# Trying substitutions in a nanobody against a VapC toxin

The target is a VapC family toxin from a type II toxin-antitoxin system of the TACK group, possibly a single domain of it: MARCREIVLDSSVVVKWFSAEIKSDEALKLLDSYTEGSNALTVSEILFCEVGNALRYKPDYDAQKWKTALAQLYNLHMNVTHLNQDIILRAGEIAYDGKITFYDALPVAIAEHKKTVCITADEETQYKKLQPKGYPIELL

The starting nanobody: QVQLQESGGGLVQAGGSLRLSCAASGNTDSIGTMGWYRQAPGKEREFVAGILGDSTSYADSVKGRFTISRDNAKNTVYLQMNSLKPEDTAVYYCAAEVFIGRRIYWGQGTQVTVSS

Computed backbone of the complex, before any changes:
Amino acid sequence: MARCREIVLDSSVVVKWFSAEIKSDEALKLLDSYTEGSNALTVSEILFCEVGNALRYKPDYDAQKWKTALAQLYNLHMNVTHLNQDIILRAGEIAYDGKITFYDALPVAIAEHKKTVCITADEETQYKKLQPKGYPIELL
Amino acid sequence: QVQLQESGGGLVQAGGSLRLSCAASGNTDSIGTMGWYRQAPGKEREFVAGILGDSTSYADSVKGRFTISRDNAKNTVYLQMNSLKPEDTAVYYCAAEVFIGRRIYWGQGTQVTVSS
């Protein structure tokens, strides 16, 4: 049986499971690998807020679809990382070093803590800022 | 995985009524919108009616004649078809949309034939 690889996801990837966007097919492959048992997926506990906010502004979403979509996300039972002080303070350091937002640094701090990699779909404001500095981030 | 089984199709005279049922099984907690589509001979499959929570929607051609409803306890959706016309003759398909992953599951279809 293939070894199960843990992967930390940025919200930019997860939103593509719900909305047709550039690289949605690539994002769906990660969902498929998870449902097949090939990968373990880990997210920040604020992911649900981030996805909730992103979907709030999608034109094809109304209140009923929004509620159903968020419930489906919870029902995946992905690994949810509690944001303790060590992770929060480390995300702050990464954000200052990379000149990125604190929120964009969080999944990278989680990936460091878990000794794995963060996958993002945010090339310009996250990936390009952090990858050359050696952070554990990969582009979708 | 979601499986859908339609029932209730048949032959009916114009002006008559039929009630279609669609029972969902498998991972039914993942289902968002459920609905009905139809495909007449030589035509593309077209939307008929959809339901999500309390919200319903209908194709213009069936408004006022067809009513969609859902029994969540039975994981079943219904299509009440009244004032049937020969133009309603088609294979009717149940559909279930799962929002996560943007997937649609289909039933096998049930034939509705409306005679003059």

The site is mostly helical. Target residues Trp17, Phe18, Leu28, Leu31, Leu73 and Leu76 offer hydrophobic surface, Asp32 and Lys65 supply charges, and Gln72 offers hydrogen bonds. The nanobody initially engages it mainly through CDR3 residues 99 to 103, helped by Ser30 in CDR1 and Leu52 in CDR2. Numbering runs sequentially along each chain and follows no antibody scheme.

All structures and outcomes here are computer predictions, not measurements. Each trial changes the nanobody and is compared with the template, the best design up to that point.

## Trial 1: Gly101→Arg

Gly101→Arg weakens predicted binding. The glycine makes a backbone hydrogen bond with target Trp17. Arginine gives that up to lie against Leu31, form a salt bridge with Asp32 and hydrogen-bond to Thr35. Meanwhile, nanobody Arg103 loses its own bridge to Asp32, and Ile100 loses contact with target Leu73. The gains apparently fail to cover these losses, and the template stays.

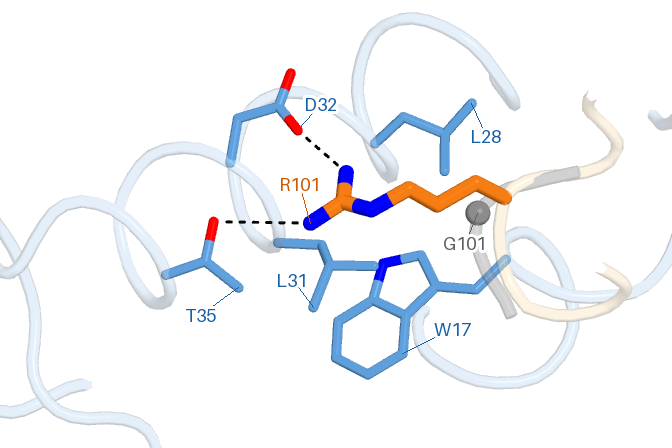
Gly101→Arg near Trp17, Asp32 and Thr35, with the old side chain gray, the new one orange and target residues blue. Each close-up shows one of several predicted models, with close polar atoms joined by dashes; the text follows the consensus of the predictions, so the two can differ.

## Trial 2: Gly101→Tyr

With Gly101→Tyr, the modelled interaction gets much weaker. No reliable binding arrangement emerges, so the new contacts are unknown. A rigid ring may fit poorly where glycine brings the backbone up to target Trp17.

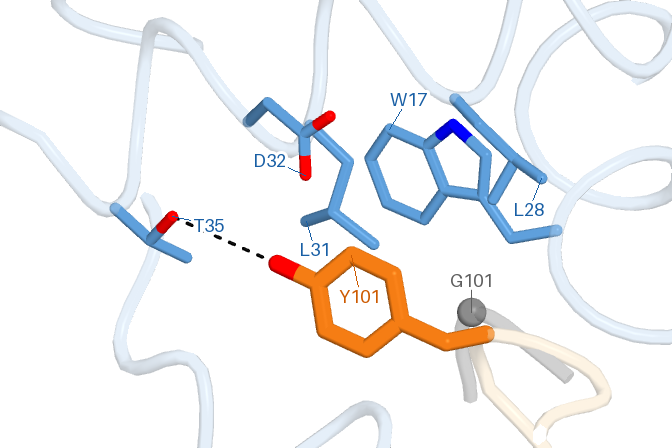
Gly101→Tyr with target Trp17, Leu31 and Asp32.

## Trial 3: Asp54→Ile, Phe99→Trp and Ile100→Thr

Together, Asp54→Ile, Phe99→Trp and Ile100→Thr make predicted binding far weaker, leaving the nanobody's placement uncertain. Asp54 only grazes target Gln64, but Phe99 rests against Lys65, Thr68 and Ala69, and Ile100 meets Trp17, Phe18, Gln72, Leu73 and Leu76. A smaller, polar threonine could suit that greasy patch poorly, though no single substitution can be blamed.

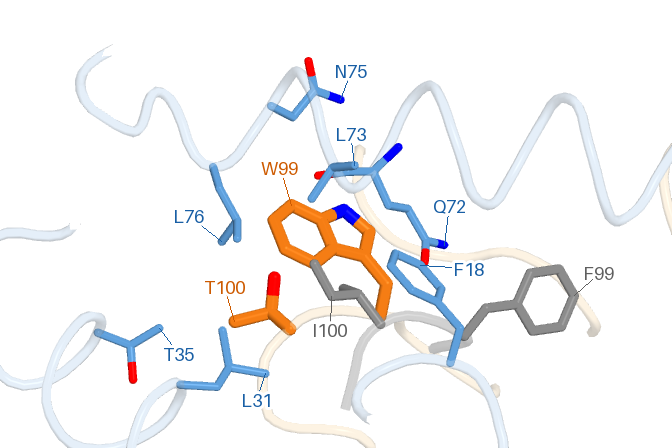
Phe99→Trp and Ile100→Thr, laid onto the template's pose, with target Phe18, Gln72 and Leu76.

## Trial 4: Gly32→Ala, Phe99→Ile and Arg103→Tyr

Combining Gly32→Ala, Phe99→Ile and Arg103→Tyr greatly weakens the modelled interaction, and no dependable complex results. The set adds bulk near target Thr68 and Gln72, replaces the ring beside Lys65 and removes the charge paired with Asp32. Any of these could matter.

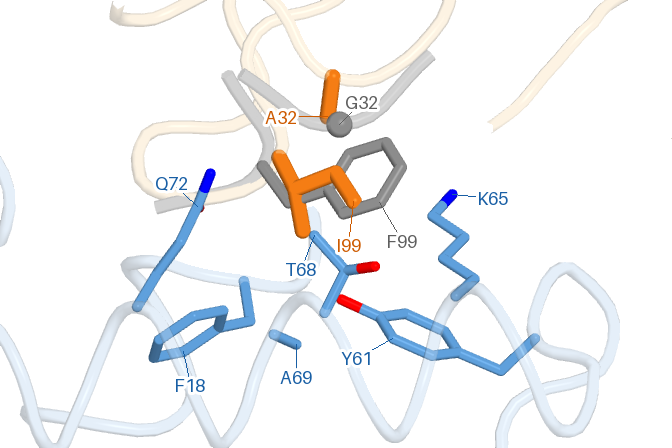
Phe99→Ile and Gly32→Ala with target Lys65, Thr68 and Gln72.

## Trial 5: Gly32→His

Predicted binding is far weaker with Gly32→His, and the nanobody finds no convincing position. This CDR1 glycine just brushes target Thr68 and Gln72. There may be little room for a side chain, or the loop may need glycine's flexibility.

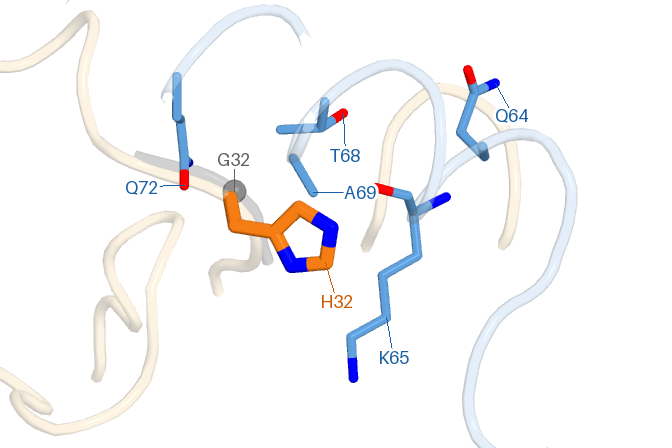
Gly32→His, laid onto the template's pose, with target Thr68 and Gln72.

## Trial 6: Ile31→Asn and Arg102→Tyr

The pair Ile31→Asn and Arg102→Tyr leaves the modelled interaction much weaker. Ile31 has only marginal contact with target Thr68 and Gln72, while Arg102 runs along Trp17, Phe18, Ser19 and Ala20. The variant's geometry is too uncertain to show which change hurts.

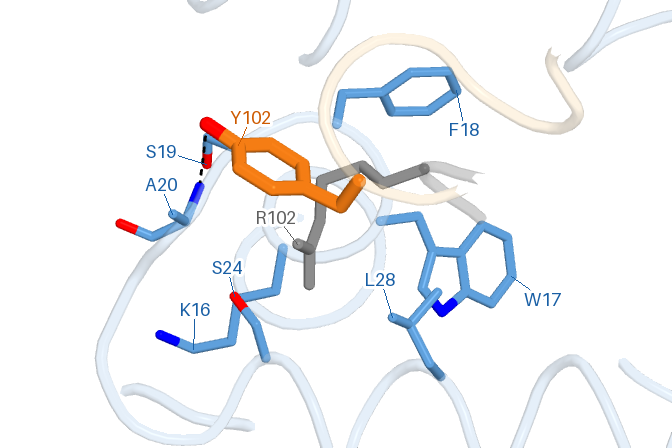
Arg102→Tyr with target Trp17, Phe18, Ser19 and Ala20.

## Trial 7: Arg102→Gly

Arg102→Gly sharply weakens predicted binding, with no trustworthy arrangement of the two proteins. Glycine removes the side chain that covers target Trp17 through Ala20, and may also loosen CDR3.

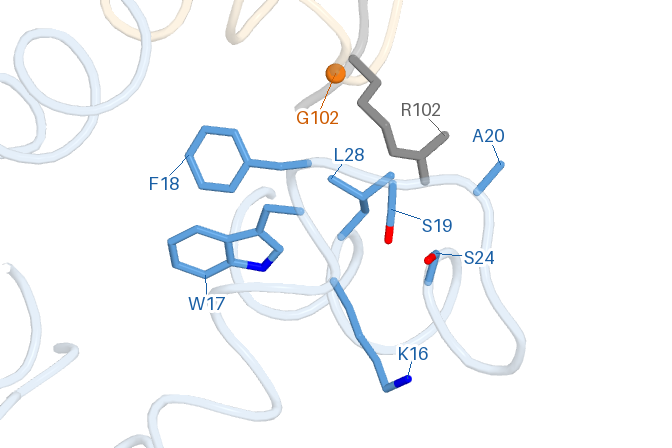
Arg102→Gly beside target Trp17 through Ala20.

## Trial 8: Arg102→Val

The modelled interaction gets far weaker with Arg102→Val, and the docking is unresolved. Valine is nonpolar and branches close to the backbone, and either trait might be unwelcome where the target's helix gives way to the Ser19 and Ala20 loop.

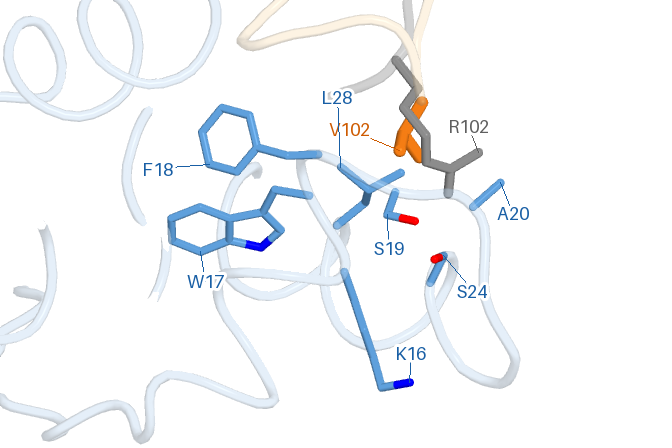
Arg102→Val with target Phe18, Ser19 and Ala20.

## Trial 9: Ile100→Leu

Ile100→Leu makes predicted binding much weaker, leaving no credible placement. Isoleucine nestles against target Trp17, Phe18, Leu73 and Leu76, with its backbone bonded to Gln72. Leucine is the same size but branches differently, suggesting that shape matters here as well as hydrophobicity. After these trials, the starting design is still the template.

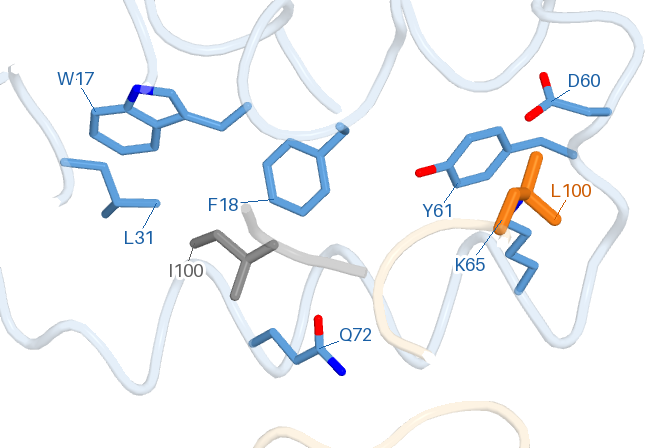
Ile100→Leu, laid onto the template's pose, with target Trp17, Phe18 and Gln72.

## Trial 10: Leu52→Ile and Arg102→Asn

With Leu52→Ile and Arg102→Asn, predicted binding is stronger. Ile52 keeps leucine's contacts with target Gln64 and Lys65 and adds Thr68. Asn102 gives up Ala20, stays against Phe18 and Ser19, and makes a backbone hydrogen bond with Trp17.

Elsewhere, the backbone of nanobody Ile31 bonds to target Gln72. Nanobody Glu97 gains a salt bridge to Lys65, although it also approaches the like-charged Asp60. The credit cannot be divided between the substitutions, and both enter the template.

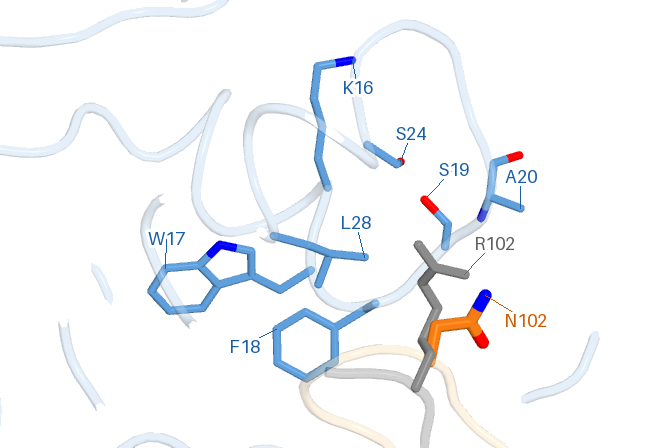
Arg102→Asn with target Trp17, Phe18 and Ser19.

## Trial 11: Phe99→Glu

Phe99→Glu weakens the modelled interaction. In this template, the ring touches target Phe18, Tyr61, Lys65, Thr68 and Ala69. Glutamate keeps only Lys65 and Ala69 from that set, adding a salt bridge to Lys65 and hydrogen bonds to Gln72, including a backbone one.

The backbone bonds from nanobody Asp29 and Ile31 to Gln72 disappear as Ile100 gains one. Nanobody Ser55 meets target Gln64, and Glu97 no longer crowds Asp60. The lost ring contacts and CDR1 bonds may outweigh these gains, and Phe99 stays.

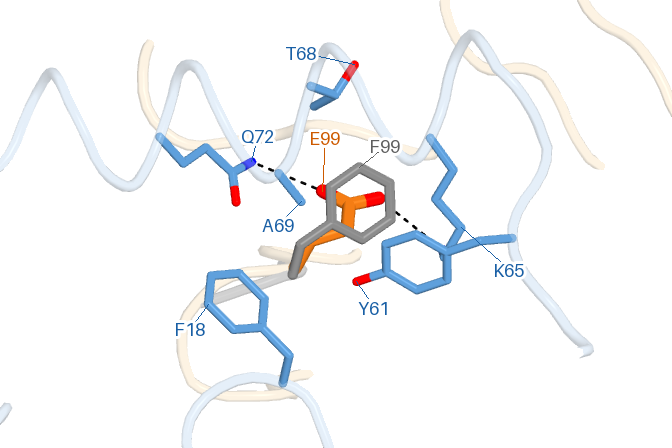
Phe99→Glu with target Tyr61, Lys65 and Gln72.

## Trial 12: Phe99→Asn

Predicted binding becomes far weaker with Phe99→Asn, and the model cannot settle on a complex. Asparagine offers neither the ring's broad surface nor glutamate's reach and charge, which may leave it little hold near target Lys65 and Ala69.

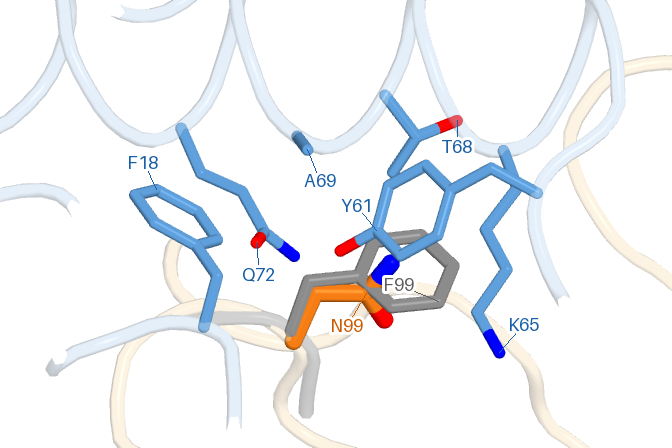
Phe99→Asn with target Lys65, Ala69 and Gln72.

## Trial 13: Ile52→Gln and Asp54→Asn

Ile52→Gln with Asp54→Asn gives a much weaker modelled interaction and no reliable geometry. The first puts a polar group where isoleucine leans on target Gln64, Lys65 and Thr68. The second removes a charge at the fringe, near Gln64. Losing the hydrophobic contact is a plausible cause, but it is not tested alone.

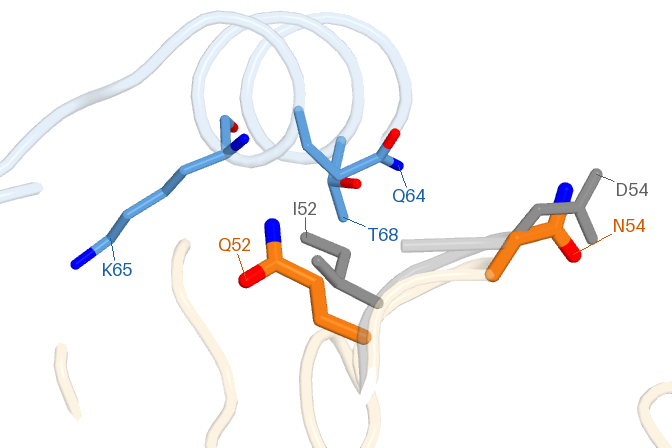
Ile52→Gln and Asp54→Asn with target Gln64, Lys65 and Thr68.

## Trial 14: Phe99→Tyr

After Phe99→Tyr, predicted binding is weaker. Tyrosine retains target Lys65, Thr68 and Ala69 but loses Phe18 and Tyr61, perhaps because its hydroxyl shifts the ring. Backbone bonds to Gln72 pass from nanobody Asp29 and Ile31 to Tyr99 and Ile100. Glu97 is relieved of its closeness to target Asp60, evidently without enough benefit.

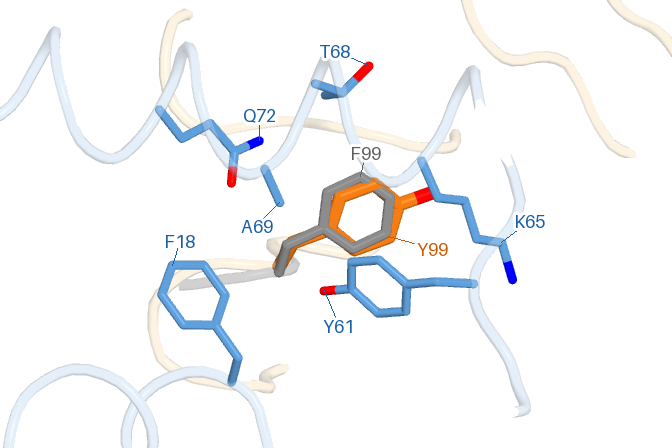
Phe99→Tyr with target Phe18, Tyr61 and Gln72.

## Trial 15: Gly101→Asp

The modelled interaction is far weaker with Gly101→Asp, and the nanobody's position becomes uncertain. Replacing the glycine bonded to target Trp17 would put a short, acidic side chain near hydrophobic Leu31 and acidic Asp32, a likely mismatch. The trial 10 design remains the template.

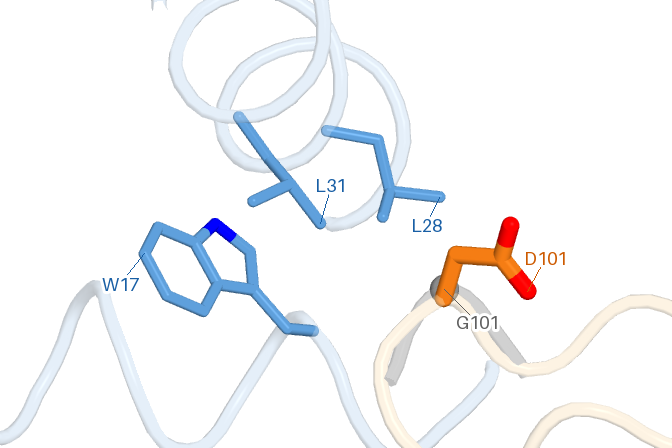
Gly101→Asp with target Trp17, Leu28 and Leu31.

## Trial 16: Ser30→Phe, Gly53→Leu and Phe99→Glu

Ser30→Phe, Gly53→Leu and Phe99→Glu together strengthen predicted binding. Ser30 and Gly53 only skim the target in the template. Now Phe30 spreads over Gln72, Asn75 and Leu76 and bonds to Gln72 through its backbone, while Leu53 rests against Gln64 and Lys67.

Glu99 again trades ring contacts for hydrogen bonds to Gln72, this time without a salt bridge, and the surrounding changes from trial 11 recur. Since Glu99 alone weakens the prediction, the gain probably depends on one or both new hydrophobic residues. All three substitutions carry forward.

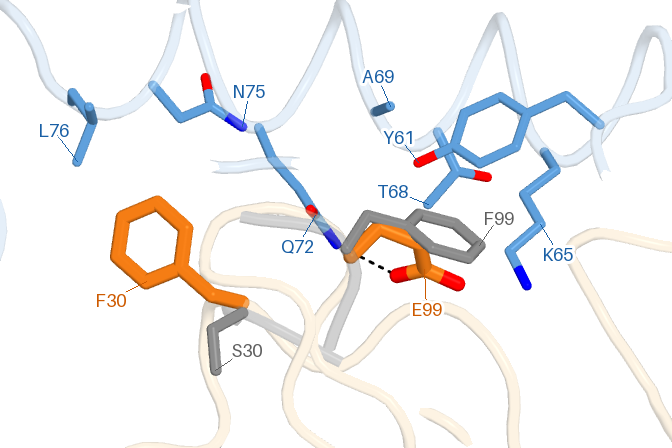
Phe99→Glu and Ser30→Phe with target Lys65, Gln72, Asn75 and Leu76.

## Trial 17: Gly101→Arg

On this template, Gly101→Arg makes the modelled interaction stronger. As in trial 1, arginine gives up glycine's backbone bond to target Trp17, touches Leu31, hydrogen-bonds to Thr35 and takes over Asp32 from nanobody Arg103.

This time it also reaches target Leu28, and nanobody Ile100 keeps its contact with Leu73. Asn102 now supplies a backbone bond to Trp17, which may make glycine's dispensable. The value of this substitution evidently depends on the rest of the design, and Arg101 joins the template.

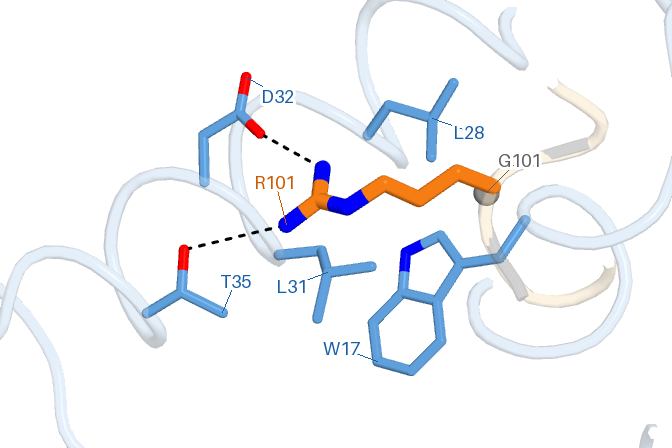
Gly101→Arg with target Leu28, Leu31, Asp32 and Thr35.

## Trial 18: Val98→Leu, Glu99→Phe and Arg101→Lys

With Val98→Leu, Glu99→Phe and Arg101→Lys, predicted binding is far weaker. Valine's slight touch on target Gln72 gives way to no consistent contact. Phe99 regains Thr68 but lacks glutamate's hydrogen bonds to Gln72. Lys101 keeps Leu28, Leu31 and the Asp32 bridge, yet misses Thr35.

Nanobody Phe30 also loses target Asn75, and Leu53 loses Gln64 and Lys67. The damage spans the CDRs and cannot be assigned to one substitution. None is kept.

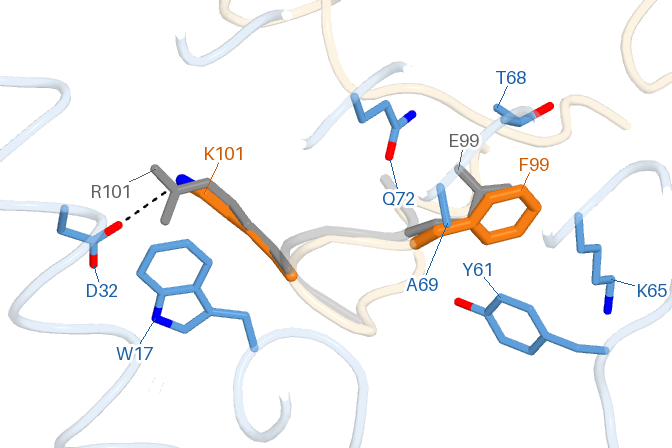
Glu99→Phe and Arg101→Lys with target Asp32, Lys65 and Gln72.

## The resulting design

The best design comes from trial 17 and carries Ser30→Phe, Leu52→Ile, Gly53→Leu, Phe99→Glu, Gly101→Arg and Arg102→Asn. Its predicted binding is far stronger than the starting design's, and its interface is modelled with confidence.

Final sequence: QVQLQESGGGLVQAGGSLRLSCAASGNTDFIGTMGWYRQAPGKEREFVAGIILDSTSYADSVKGRFTISRDNAKNTVYLQMNSLKPEDTAVYYCAAEVEIRNRIYWGQGTQVTVSS

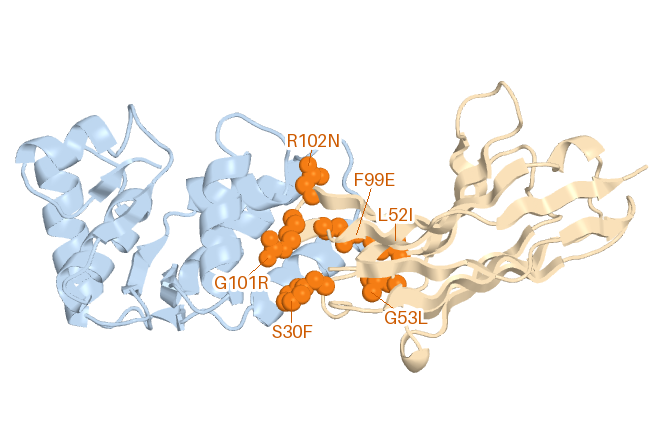
The final complex, with the target pale blue, the nanobody pale orange and side chains that differ from the start as orange spheres.

## What this target wants from a binder

The predictions favor a CDR3 anchored by Ile100 against the target's Trp17, Phe18, Leu73 and Leu76. Beside it, Asn102 bonds to the Trp17 backbone. With that in place, along with the other retained changes, position 101 suits arginine, whose long chain lies along Leu28 and Leu31 while its charged tip meets Asp32 and Thr35.

Target Gln72 is the hydrogen-bonding hub, engaged by nanobody Phe30, Glu99 and Ile100, while Glu97 pairs with target Lys65. The favored design widens the interface with hydrophobic side chains at 30, 52 and 53, which lean on the helical stretch from Gln64 to Leu76. Glutamate at 99 appears in an improved design only alongside Phe30 and Leu53; without them, phenylalanine is preferred.

The predictions disfavor leucine at nanobody position 100, tyrosine or aspartate at 101, glycine or valine at 102, asparagine or tyrosine at 99, and histidine in place of Gly32.